The target is the ribosomal subunit interface protein from Rhodobacterales.

Target sequence: MEAKMNIKVTGRNLKIGQCLISYVEHQLAQVSNKYLLKPVTARITFSKEKYEYKCEASLHLSSGLTANCAGTANQIYTCYQQSITRLDKILRRHKRKMKNHHNSREVLDV

Starting minibinder sequence: SEEEALELFFDALPEAAKEAEERGEEEFDEFFELFALEEENGSARMSVEFDPETRTVTATLRHDGRELTLTIPVPPQ

Backbone model:
């Protein structure tokens, strides 16, 4: 009934722990449920360059939309949080565009 | 249940991390590094417990004789 998203969490020159993987899966499920979107695949890639971590996120929706974003910080949690926050903004904007196509934006109840 | 406690922890973690970063708490950084990265002897094992009287969750990471604990509040909802 519910289509599960295929989530791949990987590290380039990093070994990502099971705790972080579970956390990422939890958050991606929450974001997709929040906007009633049907994601097909998600790829989250962590990497470290010298003293900075990078988290790249790519989400493919059944509608054909691909959302791409990234975060960077000197702490791994912070770079992930930047990426997920940016992803949320992209999906929110996408959801609003879908709503505007179906409904008038200037429906006034004043 | 342990699954419910884990979900509460995951839901509460973003705000708790923001507050810890603002205070410069090194213990949170150390916890999250063990939380996020697998060392050569495998991933840390995590257990989570919710205390309904204080409305806090306590996560304990254990790896290779090392034990780190983080307790954070769960907002009322």
């Amino acid at each position: 009934m519910e289509a599960k998203m295929n989530i791949k969490v990987t590290g380039r020159n990093l070994k990502i722990g099971q705790c972080l993987i579970s956390y990422v899966e939890h958050q991606l499920a929450q974001v997709s449920n929040k906007y009633l979107l049907k994601p097909v695949t998600a790829r989250i890639t962590f990497s470290k360059e010298k003293y900075e971590y990078k988290c790249e996120a790519s989400l493919h929706l059944s509608s054909g939309l691909t959302a791409n974003c990234a975060g960077t910080a000197n702490q791994i949690y912070t770079c992930y949080q930047q990426s997920i926050t940016r992803l949320d903004k992209i999906l929110r904007r996408h959801k609003r565009k879908m709503k505007n196509h179906h409904n008038s934006r200037e429906v006034l109840d004043v | 249940s342990e699954e419910e406690a884990l979900e509460l922890f995951f839901d509460a973690l973003p705000e708790a991390a923001k507050e810890a970063e603002e205070r410069g708490e090194e213990e949170f950084d150390e916890f999250f590094e063990l939380f996020a990265l697998e060392e050569e002897n495998g991933s840390a094992r995590m257990s989570v417990e919710f205390d309904p009287e204080t409305r806090t969750v306590t996560a304990t990471l254990r790896h290779d004789g090392r034990e780190l604990t983080l307790t954070i509040p769960v907002p009322p909802q």

All structures and binding outcomes here were predicted by computer rather than measured.

The first design made the changes L13V and F32S. In the binder's first helix, Leu13 lay against target Tyr23, while Phe32 in the second helix covered target Ile76 and Tyr77. According to the model, the pair likely diminished binding. Val13 met Tyr77 instead, Ser32 found no lasting partner, and binder Met46 left target Cys19. A small polar serine may cover this hydrophobic patch poorly, though neither change was tested alone.

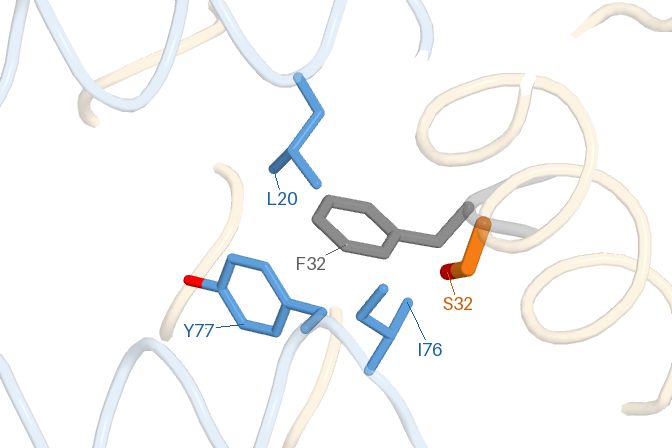
F32S beside target Leu20, Ile76 and Tyr77, with the old side chain gray, the new one orange and target residues blue. Dashes in these pictures mark polar contacts in a single prediction; a bond that most other predictions lack is treated as absent in the text.

The next design combined F10L and F35Y. Binder Phe10 rested on target Ser22, Tyr23 and His26. Phe35, in the second helix, touched target Cys19, Leu20 and Tyr23 and shared a backbone hydrogen bond with Leu20. With these changes, the starting design was predicted to remain much the better binder. The model could not place the variant reliably, so there were no new contacts to interpret. Both rings bordering Tyr23 had been altered, and either could have mattered.

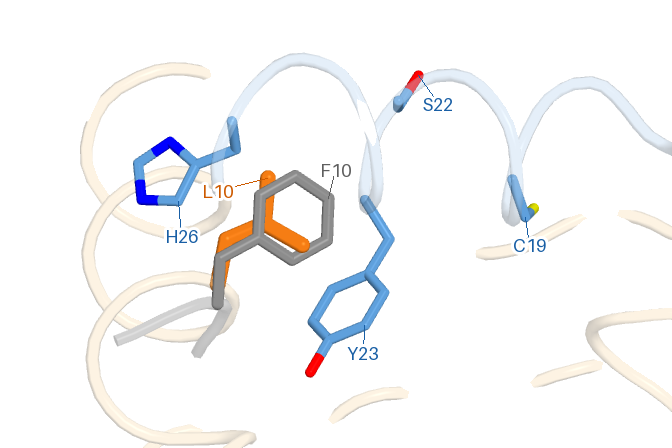
F10L with target Cys19, Ser22, Tyr23 and His26.

E30R and M46L came next. Glu30, in the binder's second helix, had no regular target partner, and Met46 in its first strand touched target Cys19. Predicted binding was about level with the starting design. Arg30 also stayed out of the interface and Leu46 kept the Cys19 contact, suggesting that either nonpolar side chain could serve there.

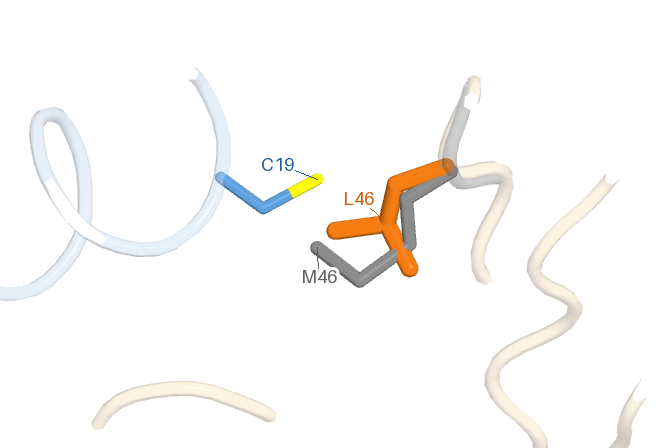
M46L next to target Cys19.

E38N altered a binder loop residue that lay against target Lys15 and formed a backbone hydrogen bond with it. The variant's engagement with the target likely remained steady. Asn38 preserved both interactions. A bond between backbones needs no particular side chain, which may explain why the negative charge was dispensable.

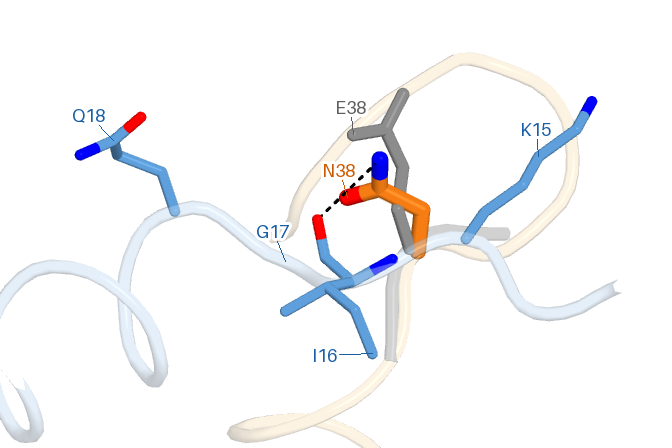
E38N alongside target Lys15, Ile16, Gly17 and Gln18.

A44G and L61F changed a binder loop and the second strand, at residues that only grazed target Cys19. The model indicated that they likely weakened binding. Neither new residue held a target contact. Binder Phe32 gained target Tyr23 and binder Glu33 bonded to target Tyr53, but Phe35 lost its backbone bond to target Leu20 and Glu38 left target Lys15. A more flexible glycine or a bulkier ring may have disturbed the neighboring binding segment.

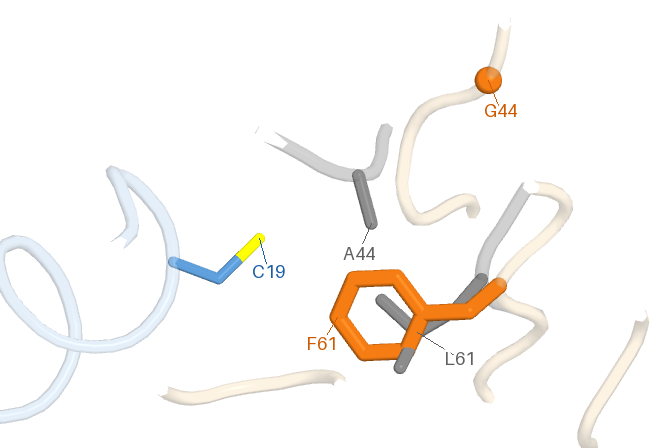
L61F and A44G near target Cys19.

Another design paired A17M with F35V. Ala17, in the binder's first helix, touched target Tyr77, while Phe35 spanned target Cys19, Leu20 and Tyr23. The starting design was expected to outperform this variant by a wide margin. The binder shifted: Met17 reached Tyr77 and Gln81, and Val35 touched only Tyr77. New contacts arose elsewhere, but binder Ala36 lost target Gly17 and Leu20, and binder Leu37 lost target Ile76. Removing the ring may have unseated the second helix, although the longer methionine could also have contributed.

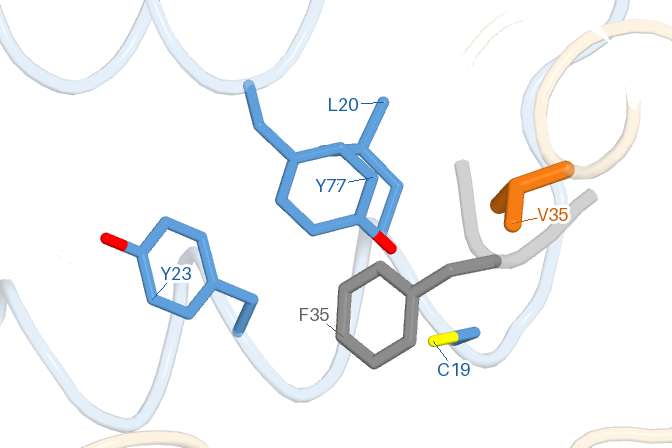
F35V with target Cys19, Leu20, Tyr23 and Tyr77.

E38Q returned to the binder glutamate beside target Lys15. Computed binding stayed essentially flat. Gln38 retained the contact and the backbone hydrogen bond, as asparagine had, again suggesting that the main chain mattered more than the charge.

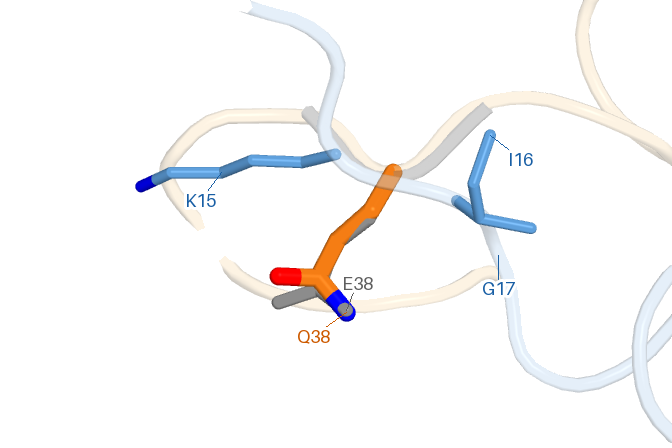
E38Q alongside target Lys15, Ile16 and Gly17.

A36L enlarged a residue at the end of the binder's second helix, where alanine nestled against target Leu20 and Ile76 and made a backbone hydrogen bond to target Gly17. The variant's modelled engagement faded sharply. Leu36 kept those interactions and added target Tyr77, but binder Phe35 lost both its bond and its packing with Leu20, and Met46 lost target Cys19. The space probably suited a methyl group, with anything as large as leucine pushing neighbors away.

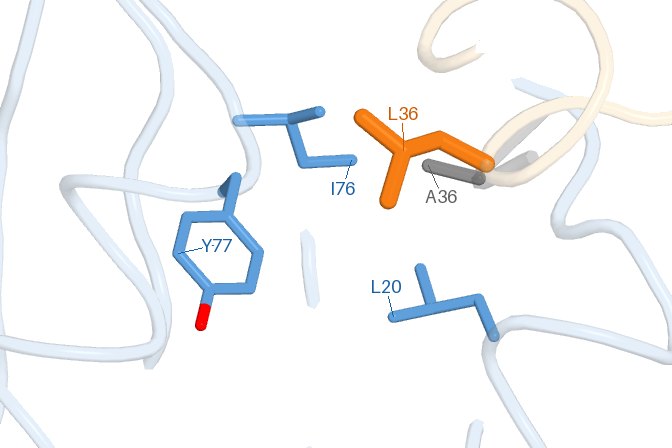
A36L among target Leu20, Ile76 and Tyr77.

F35Y was then combined with E38Q, changing the binder ring on target Cys19, Leu20 and Tyr23 and the loop residue on target Lys15. By the model's account, binding likely dropped greatly, and no dependable arrangement of the complex emerged. Because E38Q alone had been tolerated, Tyr35 was the probable cause. Its hydroxyl may have found neither room nor a hydrogen-bond partner in this largely nonpolar site.

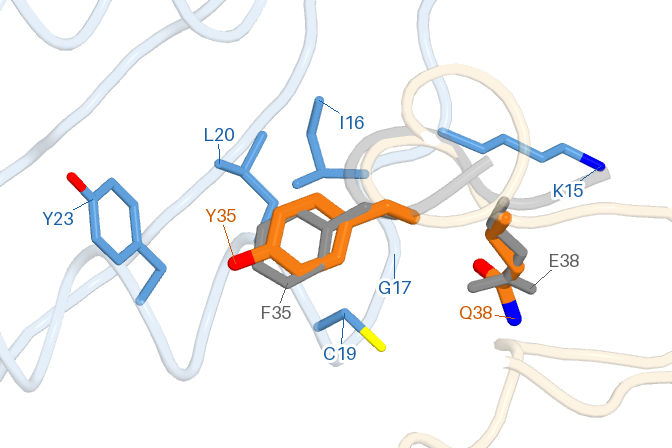
F35Y and E38Q with target Lys15, Ile16, Gly17, Cys19, Leu20 and Tyr23.

V74A trimmed a loop residue near the binder's C-terminus that had no consistent contact with the target. This variant was predicted to outperform the starting design and became the best design so far. Ala74 made no lasting contact either, so the interface did not explain the gain.

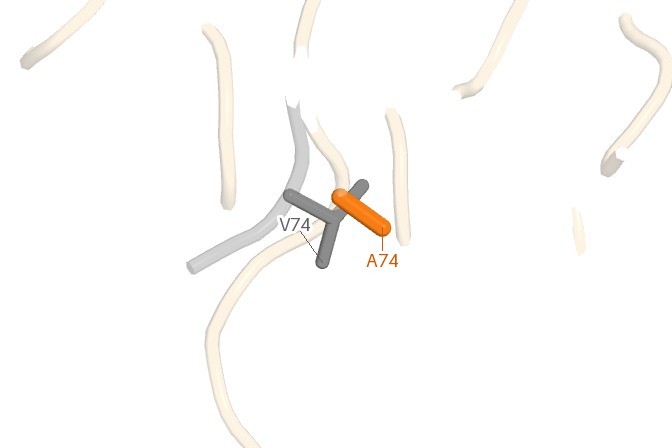
V74A, with no target residue close enough to be drawn.

D29F and H63Q were added to that design. Asp29, in the binder's second helix, by then only brushed target Gln75, and His63 in the second strand had no target partner. Predicted binding went up, and both changes were carried forward. Phe29 lay against target Gln75 and Tyr77, while Gln63 remained outside the interface. Binder Phe32 gained target Leu20 and Ile76, and Leu37 gained target Leu14, although Phe35 lost its backbone bond to Leu20. The new ring plausibly extended the buried surface, but a contribution from H63Q could not be excluded.

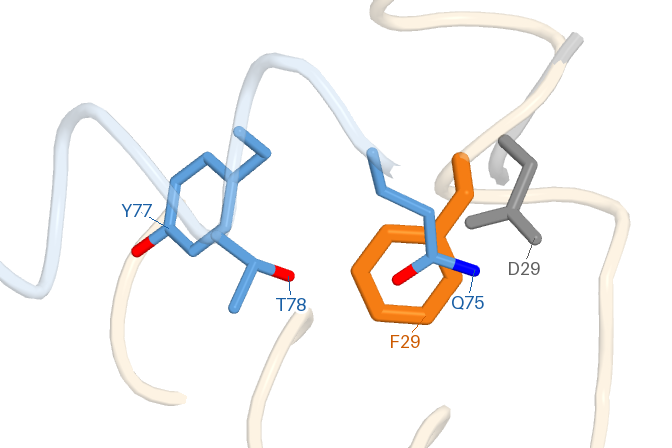
D29F beside target Gln75, Tyr77 and Thr78.

F10Y and P14G both fell in the binder's first helix. Phe10 touched target Ser22, Tyr23 and His26, and Pro14 skimmed target Tyr23, Gln27, Tyr77 and Gln81. Engagement likely held steady, and the changes were not kept. Tyr10 retained Tyr23 and His26 but not Ser22, Gly14 just reached Tyr77, and binder Met46 left target Cys19. Keeping an aromatic ring at position 10 may have preserved the essential packing.

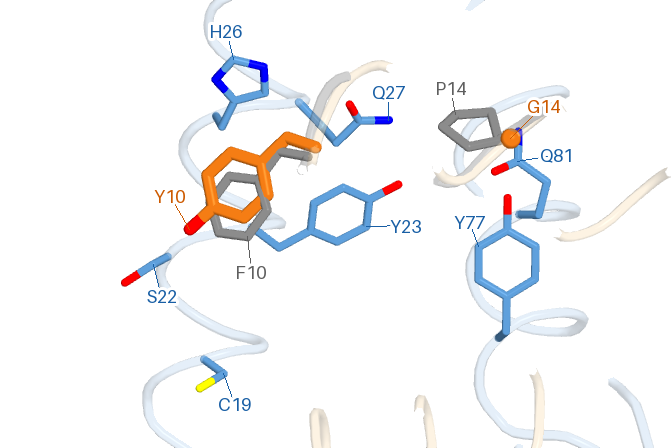
F10Y and P14G with target Cys19, Ser22, Tyr23, His26, Gln27, Tyr77 and Gln81.

F29L replaced the binder ring lying on target Gln75 and Tyr77. The model suggested that this greatly diminished binding. Leu29 scarcely reached Gln75, and binder Phe28, Phe32 and Glu33 lost target Tyr77, Leu20 and Tyr53, respectively. Phe35 regained its backbone bond and binder Ser43 met target Gly17 and Gln18, apparently without compensating. Hydrophobicity alone thus seemed insufficient at position 29, where the reach and flat face of a ring probably mattered.

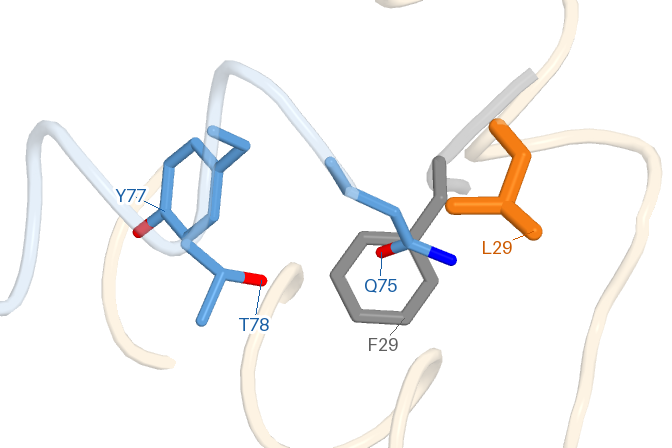
F29L beside target Gln75, Tyr77 and Thr78.

A17G removed the binder methyl group that touched target Tyr77. The variant was expected to roughly match the best design so far and was not adopted. Gly17 of the binder kept only a glancing contact, but binder Pro14 formed a backbone hydrogen bond to Tyr77, and binder Glu21 met Tyr77 and bonded to target Thr78. These gains may have offset the loss.

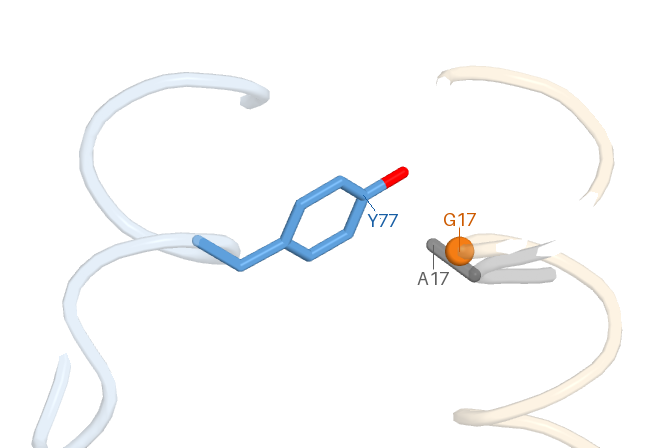
A17G next to target Tyr77.

F28L and A36T altered the binder's second helix. Phe28 rested on target Tyr77, while Ala36 touched target Leu20 and Ile76 and bonded to the backbone of target Gly17. Predicted binding went down against the best design so far. Leu28 lost its contact and Thr36 kept only Ile76. Binder Leu37 also left Ile76, and Glu38 lost its backbone bond to target Lys15. Crowding at position 36 would agree with the leucine result, though the missing ring at 28 may have shared responsibility.

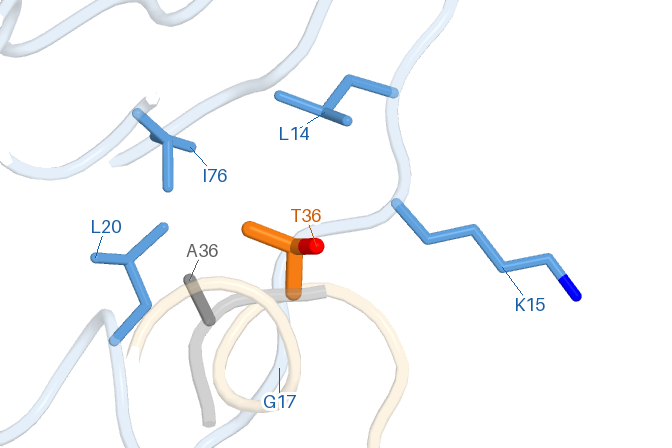
A36T with target Leu14, Lys15, Gly17, Leu20 and Ile76.

F32M was paired with L37I. Binder Phe32 touched target Leu20, Tyr23, Ile76 and Tyr77, and Leu37, in the loop after the second helix, touched target Leu14, Tyr53 and Ile76. The variant's engagement likely intensified, and both changes were kept. Ile37 retained the same partners, whereas Met32 touched only Tyr77. Binder Leu13 gained Tyr77 as Phe29 lost it. These contacts did not readily explain the improvement, and neither change could be credited alone.

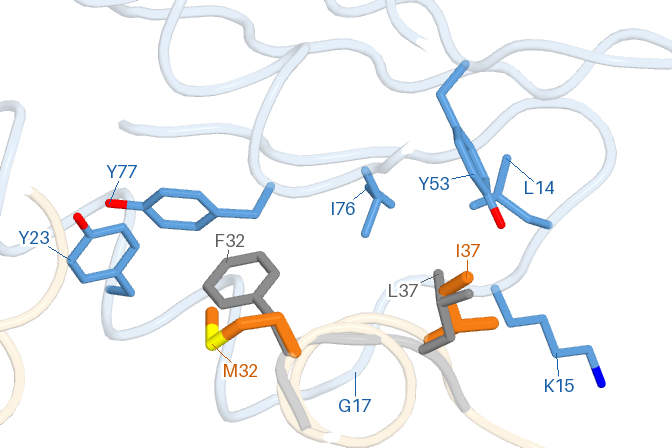
L37I and F32M with target Leu14, Lys15, Gly17, Tyr23, Tyr53, Ile76 and Tyr77.

This design was the best overall, carrying D29F, F32M, L37I, H63Q and V74A. It was predicted to bind far better than the starting design, with a confidently modelled interface.

Final sequence: SEEEALELFFDALPEAAKEAEERGEEEFFEFMELFAIEEENGSARMSVEFDPETRTVTATLRQDGRELTLTIPAPPQ

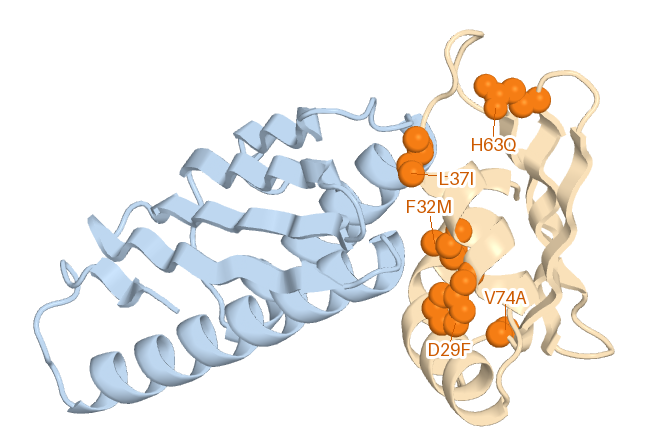
The final complex, with the target pale blue, the binder pale orange and side chains that differ from the start as orange spheres.

Overall, the predictions favored a closely fitted, mostly nonpolar binder surface. It placed Phe35 against target Cys19, Leu20 and Tyr23, a small Ala36 against target Leu20 and Ile76, and Phe29 by target Gln75. An aromatic residue at binder position 10 suited target Tyr23 and His26, and the best design had Met32 on target Tyr77 and Ile37 against target Leu14, Tyr53 and Ile76. Backbone hydrogen bonds joined binder positions 36 and 38 to target Gly17 and Lys15, with Glu, Asn or Gln all accepted at 38. Binder Asp11 and Glu33 added hydrogen bonds to target His26, Gln30 and Tyr53, though neither was varied. The predictions most clearly disfavored leucine at 29, extra bulk at 36 and tyrosine at 35, with weaker evidence, from paired changes, against valine at 35 and serine at 32.